The target was an SRPBCC domain-containing protein from Pseudotabrizicola.

Target sequence: MSGRTITLSRLIAAPVARVWRCWTDPTLLPQWFGPEGFTCQTHEIDLRQGGHWIFDMTGPDGKVWPNRHRYTRMEAPHRLEFLLDSGADDEAASEVVMTLTAEGDATRIRYAMTFPSLAARSMAVGFGAVDLGHQTLAKLSVMASTGSLAR

Starting minibinder sequence: DNVGGVPLDFRSVREILAFLRRQYEEIRRLQAPRQERFLREFIAEKEAAGDDSREAFEFLRDFARLLVRFAHRLREHEARRQ

Computed backbone of the complex, before any changes:
Amino acid sequence: MSGRTITLSRLIAAPVARVWRCWTDPTLLPQWFGPEGFTCQTHEIDLRQGGHWIFDMTGPDGKVWPNRHRYTRMEAPHRLEFLLDSGADDEAASEVVMTLTAEGDATRIRYAMTFPSLAARSMAVGFGAVDLGHQTLAKLSVMASTGSLAR
Amino acid sequence: DNVGGVPLDFRSVREILAFLRRQYEEIRRLQAPRQERFLREFIAEKEAAGDDSREAFEFLRDFARLLVRFAHRLREHEARRQ
């Protein structure tokens, strides 16, 4: 494992299938994804291997951040891989590997992001990627565990 | 090298750190306080370390490229808010 990676883990009080649906249902993913106070505005979404999600994230201060996920591996219900960038032509992407493992009636999520360089990791961590990533997983936990997945 | 019309042809760690100081001042103006605090501390740490190895040079050059892109995105956001 290179020093270019951060890994987040959380136990979510919901079955694997519910957590997987939160990641793979195009009506659910934009509702929860992002740190506290962030919202998603989807431009294009196709949550399949080879598909993408092109969206903006708007923060609590109103700043808008373009985002693109390109899904490279989607193995239901346990493993999702995607490339993450802003959609800019000359930007190197980060690689995300997300896995779900049953732990009793709950789900262990592991979310590993590998940056394109040590400098990219250092800047992301310095800008708060770890604590903001935990906020994102907390929102996932709420979405998955409320029992209201009616979309 | 050139990112968003900003030349990045550095010859030394000292040049990169001076450049990062100038970018830090621009980011302060664009109201990104978490990034401001991190950058101030990061730059000071690298200045105090005095590491002028090839590895430090390459790391800081990569960091400078990323910071220029970040500052550009902040300026684009500020222009839209007008």

No experiments stand behind these structures or binding outcomes; all are computed predictions.

## Mutant 1: F38N/H77Y

In the starting design, the first reference, binder Phe38 (helix 2) lay against target Gly126 and Phe127. Binder His77 (helix 3) touched target Lys63 and hydrogen-bonded to the Val64 backbone. The F38N/H77Y mutant was predicted to bind far less avidly than the reference.

Asn38 and Tyr77 hydrogen-bonded to the target backbone at Gly126 and Gly62, respectively, but binder Leu39 lost target Phe127. The new bonds may have been poor compensation for a buried aromatic ring, although neither substitution was tested alone.

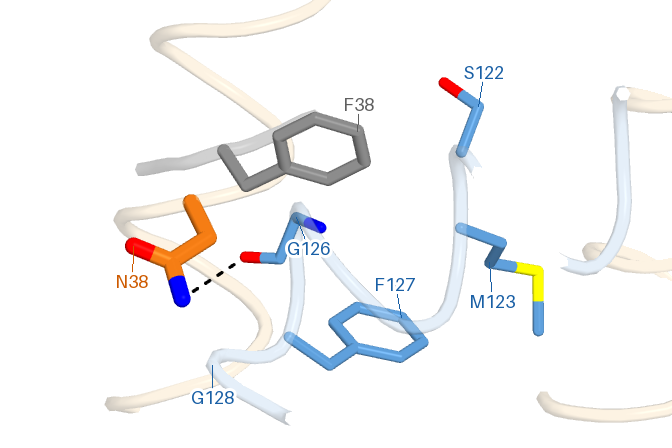
F38N beside target Ser122, Met123, Gly126, Phe127 and Gly128, with the old side chain gray, the new one orange and target residues blue. Throughout, dashed lines are the polar contacts of just the one model drawn; the text counts only contacts that most of the models share.

## Mutant 2: R73S

Binder Arg73, in helix 3, made a hydrogen bond to target Ser86 and a salt bridge to Glu91. With R73S, predicted binding persisted essentially unchanged, and the reference was kept.

Ser73 only grazed target Trp65. The arginine's polar contacts apparently added little, perhaps because water satisfies such groups nearly as well.

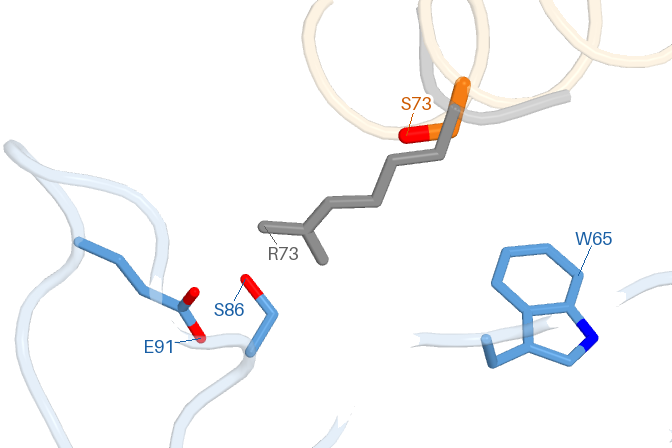
R73S beside target Trp65, Ser86 and Glu91.

## Mutant 3: L67A/F70H

On binder helix 3, Leu67 touched target Met123, while binder Phe70 rested against target Trp65 and Phe127. L67A/F70H was expected to show weaker binding than the reference.

Ala67 scarcely reached target Met123, which binder Phe38 now touched. His70 kept both aromatic partners, but binder Gln31 lost its backbone hydrogen bond to target Lys63. Both substitutions reduced hydrophobic surface, so either could have been responsible.

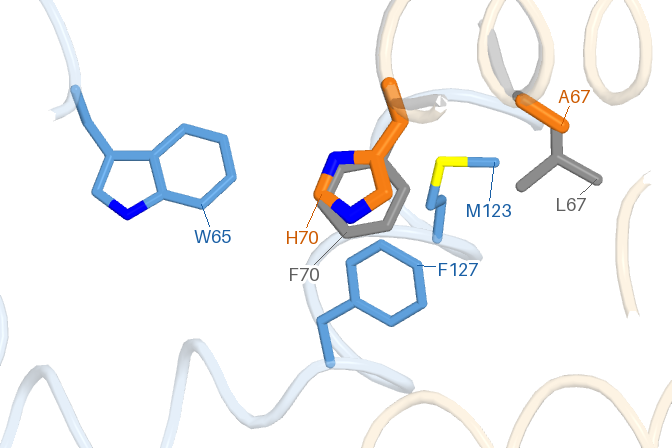
L67A/F70H with target Trp65, Met123 and Phe127.

## Mutant 4: F59W

Binder Phe59, in helix 3, sat against Leu118, Ala119 and Ser122 of a target helix. The computed affinity of F59W trailed that of the reference.

Trp59 touched the same residues, but farther along the helix, binder Arg73 lost its salt bridge to target Glu91. Since R73S had been tolerated, that loss was an unlikely cause. More plausibly, the larger ring disturbed how the helix sat.

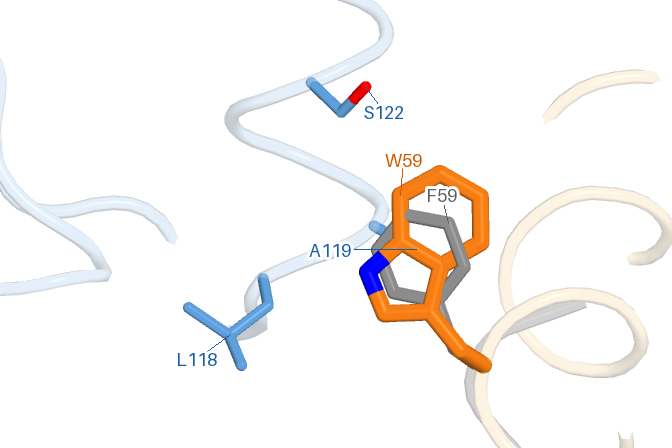
F59W against target Leu118, Ala119 and Ser122.

## Mutant 5: F63Y/L67E

Phe63 and Leu67, a turn apart on binder helix 3, both contacted target Met123, and Phe63 also met target Ala119. Modelling placed F63Y/L67E far below the reference.

No reliable binding geometry emerged, so the new contacts could not be read. A hydroxyl and a charge were probably costly to bury on this nonpolar patch, though their separate effects remained unknown.

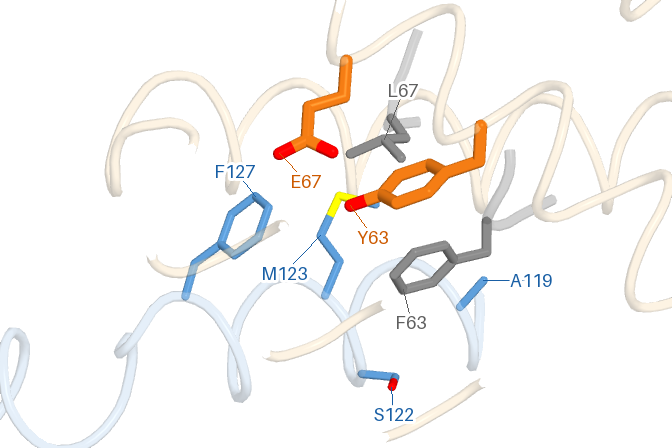
F63Y/L67E laid onto the reference's pose, beside target Ala119, Ser122, Met123 and Phe127.

## Mutant 6: F70E

This substitution put an acid in place of the binder ring that bridged target Trp65 and Phe127. The mutant was predicted to bind less avidly than the reference.

Glu70 kept only target Phe127. Binder Arg73 and Leu74 lost target Ser86 and Lys63, respectively, while binder His77 and Arg81 gained contacts. Like the mutant containing His70, this suggested that the target's two rings preferred a nonpolar aromatic partner.

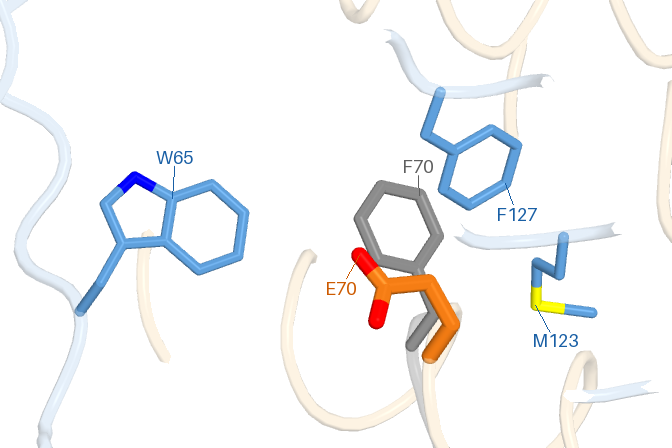
F70E with target Trp65, Met123 and Phe127.

## Mutant 7: L39Q

Binder Leu39, in helix 2, leaned on target Phe127. With L39Q, predicted binding deteriorated sharply.

Gln39 found no lasting contact, neighboring Phe38 also lost target Phe127, and binder Gln31 lost its bond to target Lys63. The leucine probably helped organize the hydrophobic cluster around Phe127, which would explain why a residue with so modest a footprint mattered so much.

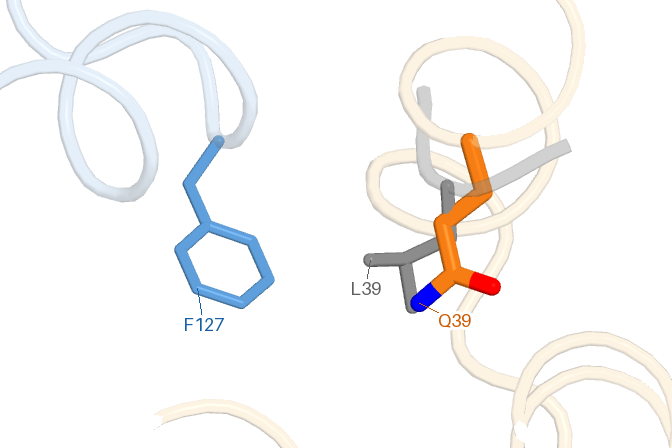
L39Q beside target Phe127.

## Mutant 8: F38M/F59Y

Binder Phe38 covered target Gly126 and Phe127, and binder Phe59 covered target Leu118, Ala119 and Ser122. F38M/F59Y was expected to show much weaker binding than the reference.

Both new residues kept those partners, and Tyr59 added a hydrogen bond to target Ser122. However, binder Leu39 lost target Phe127, as in the other mutant lacking Phe38. That ring may have supported its neighbor, but F59W had also fared poorly, so either substitution could have contributed.

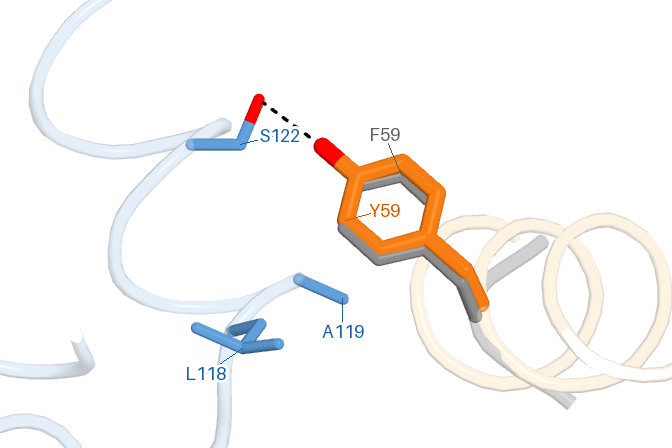
F59Y against target Leu118, Ala119 and Ser122.

## Mutant 9: F42L

Binder Phe42, in helix 2, only brushed target Ser122. The modelled affinity of F42L roughly equalled that of the reference, which remained the starting design.

Leu42 had no stable target contact. Binder Leu39 lost target Phe127, while binder Phe38 gained target Met123 and binder Arg73 gained target Trp65. Position 42 seemed peripheral, and losing the Leu39 contact was evidently not always costly.

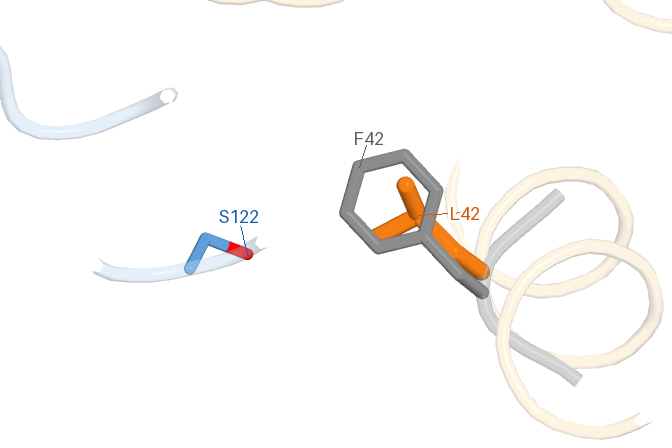
F42L near target Ser122.

## Mutant 10: G4D/H77D

Gly4, in a binder loop, had no consistent target partner, whereas binder His77 touched target Lys63 and bonded to the Val64 backbone. Modelling placed G4D/H77D above the reference, and it became the new reference.

Asp4 remained out of contact, and Asp77 kept the histidine's interactions. Binder Leu30 gained a backbone hydrogen bond to target Lys63, although binder Arg81 brought a like charge close to that lysine. Attraction between Asp77 and the lysine was a plausible reason for the gain, but a contribution from Asp4 could not be excluded.

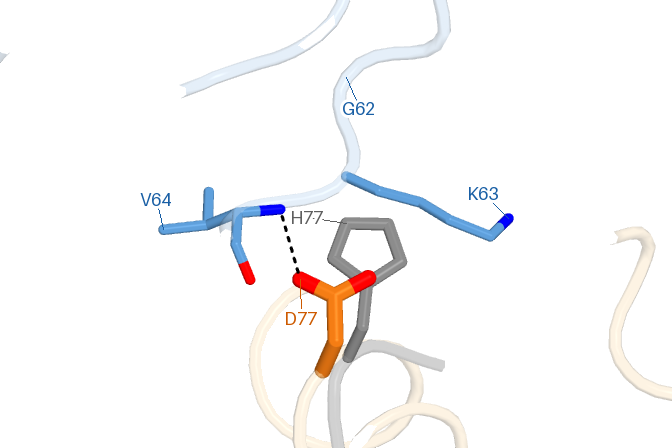
H77D beside target Gly62, Lys63 and Val64.

## Mutant 11: R69M

In the new reference, Arg69 of binder helix 3 lay against target Asp90. The R69M mutant was predicted to bind about as well as the reference and was not carried forward.

Met69 touched target Glu91 instead, and binder Arg34 settled against target Phe127. Despite the acidic target loop nearby, a positive charge at position 69 appeared unnecessary.

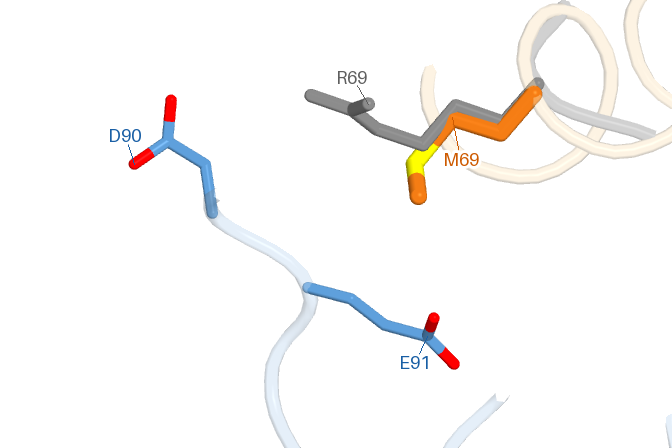
R69M near target Asp90 and Glu91.

## Mutant 12: R34Q/A49S

On binder helix 2, Ala49 made no regular target contact, and Arg34 only skimmed target Phe127 and Leu132. With R34Q/A49S, predicted binding stayed about the same, and the reference stood.

Neither new residue engaged the target steadily, so presumably little was lost or gained.

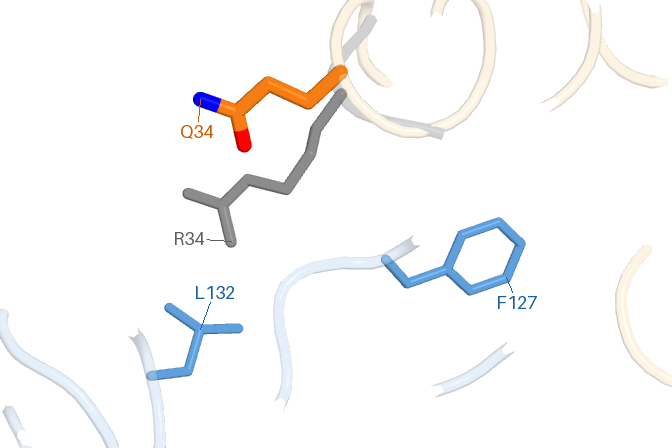
R34Q near target Phe127 and Leu132.

## Mutant 13: R73E/L74I

Binder Arg73 bonded to target Ser86 and Glu91, and its helix 3 neighbor Leu74 rested on target Lys63 and Trp65. R73E/L74I was expected to bind more weakly than the reference.

Glu73 lightly touched target Trp65 and Pro66. Ile74 kept Trp65 but lost target Lys63, as did the backbone of binder Leu30. Because serine had been tolerated at position 73, removing arginine seemed an insufficient explanation. Repulsion from target Glu91, a poorer fit of the β-branched isoleucine, or both were likelier.

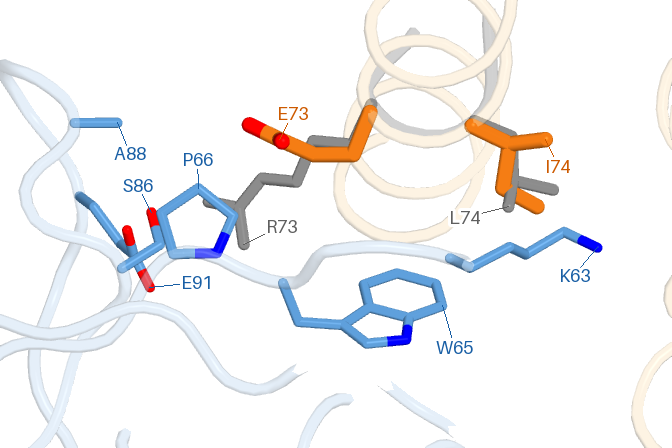
R73E/L74I among target Lys63, Trp65, Pro66, Ser86, Ala88 and Glu91.

## Mutant 14: R34N/A48E

This pair on binder helix 2 replaced Arg34, at the fringe of target Phe127 and Leu132, and binder Ala48, which had no steady partner. The computed affinity of R34N/A48E approximately matched that of the reference, which was retained.

Neither Asn34 nor Glu48 held a target contact, reinforcing the inference that the arginine was dispensable.

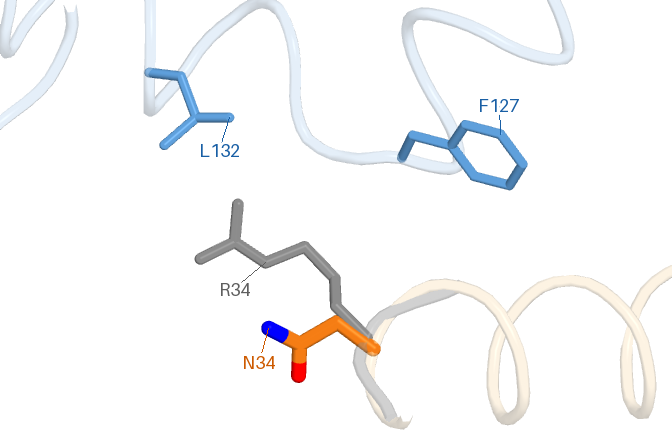
R34N near target Phe127 and Leu132.

## Mutant 15: Q31K/R69E

Gln31, in a binder loop, made a backbone hydrogen bond to target Lys63, and binder Arg69 touched target Asp90. Modelling placed Q31K/R69E about level with the reference, and neither substitution was adopted.

Lys31 preserved the bond, which needed no particular side chain, although binder Leu30 lost its own bond to target Lys63. Glu69 disengaged from the target. Both new charges could probably point into solvent, away from like charges.

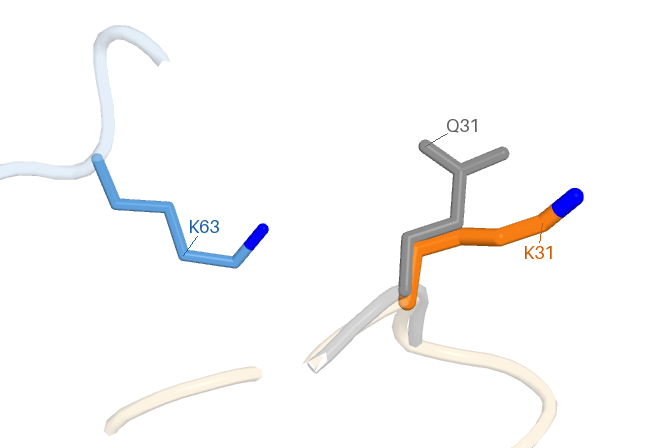
Q31K beside target Lys63.

## Mutant 16: Q31M

Here binder Gln31, with its backbone bond to target Lys63, was replaced alone. The Q31M mutant was predicted to bind more avidly than the reference and took its place.

Met31 lacked that bond and barely reached the lysine. Binder Phe38 gained target Met123 as binder Leu67 lost it, and binder Arg81 hydrogen-bonded to the backbone of target Asp61. The local contacts did not explain the gain, which may have reflected a small resettling of the interface.

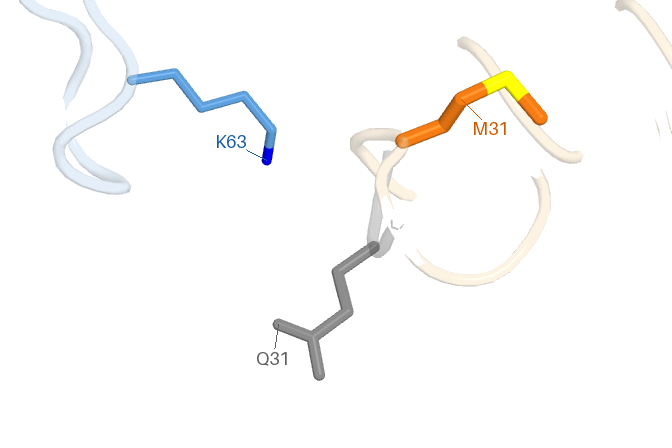
Q31M beside target Lys63.

## The resulting design

The best design carried G4D/Q31M/H77D. It was predicted to bind far better than the starting design, with a confidently modelled interface.

Final sequence: DNVDGVPLDFRSVREILAFLRRQYEEIRRLMAPRQERFLREFIAEKEAAGDDSREAFEFLRDFARLLVRFAHRLREDEARRQ

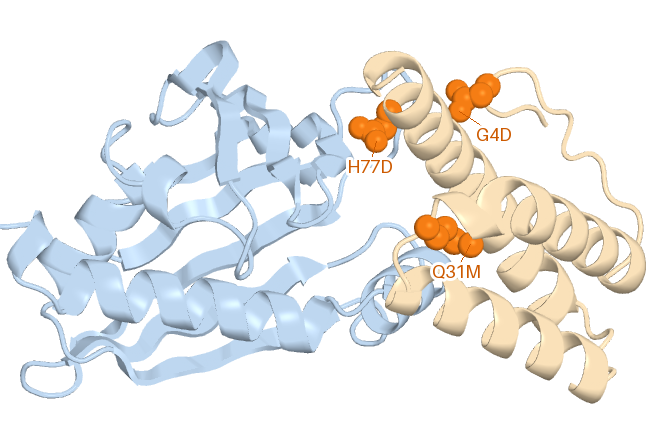
The final complex, with the target pale blue, the binder pale orange and the G4D/Q31M/H77D side chains as orange spheres.

## What this target wanted

The predictions favored a hydrophobic binder face covering target Leu118 to Phe127 and reaching Trp65. Binder Phe38, Leu39, Phe59, Phe63, Leu66, Phe70 and Leu74 formed that face. Single substitutions supported leucine at 39 and phenylalanine at 59 and 70; evidence for the others came from paired substitutions or, for Leu66, contacts alone.

Near target Lys63, the predictions favored methionine at binder position 31 and aspartate at 77, the latter tested only with Asp4. Binder arginines 34, 69 and 73 could each be replaced at little predicted cost, despite their initial salt bridges.

The predictions argued against polar or charged residues in the hydrophobic face, a bulkier ring at 59, and glutamate at 73 combined with isoleucine at 74. They favored preserving nonpolar packing around target Met123 and Phe127 over trading it for new hydrogen bonds.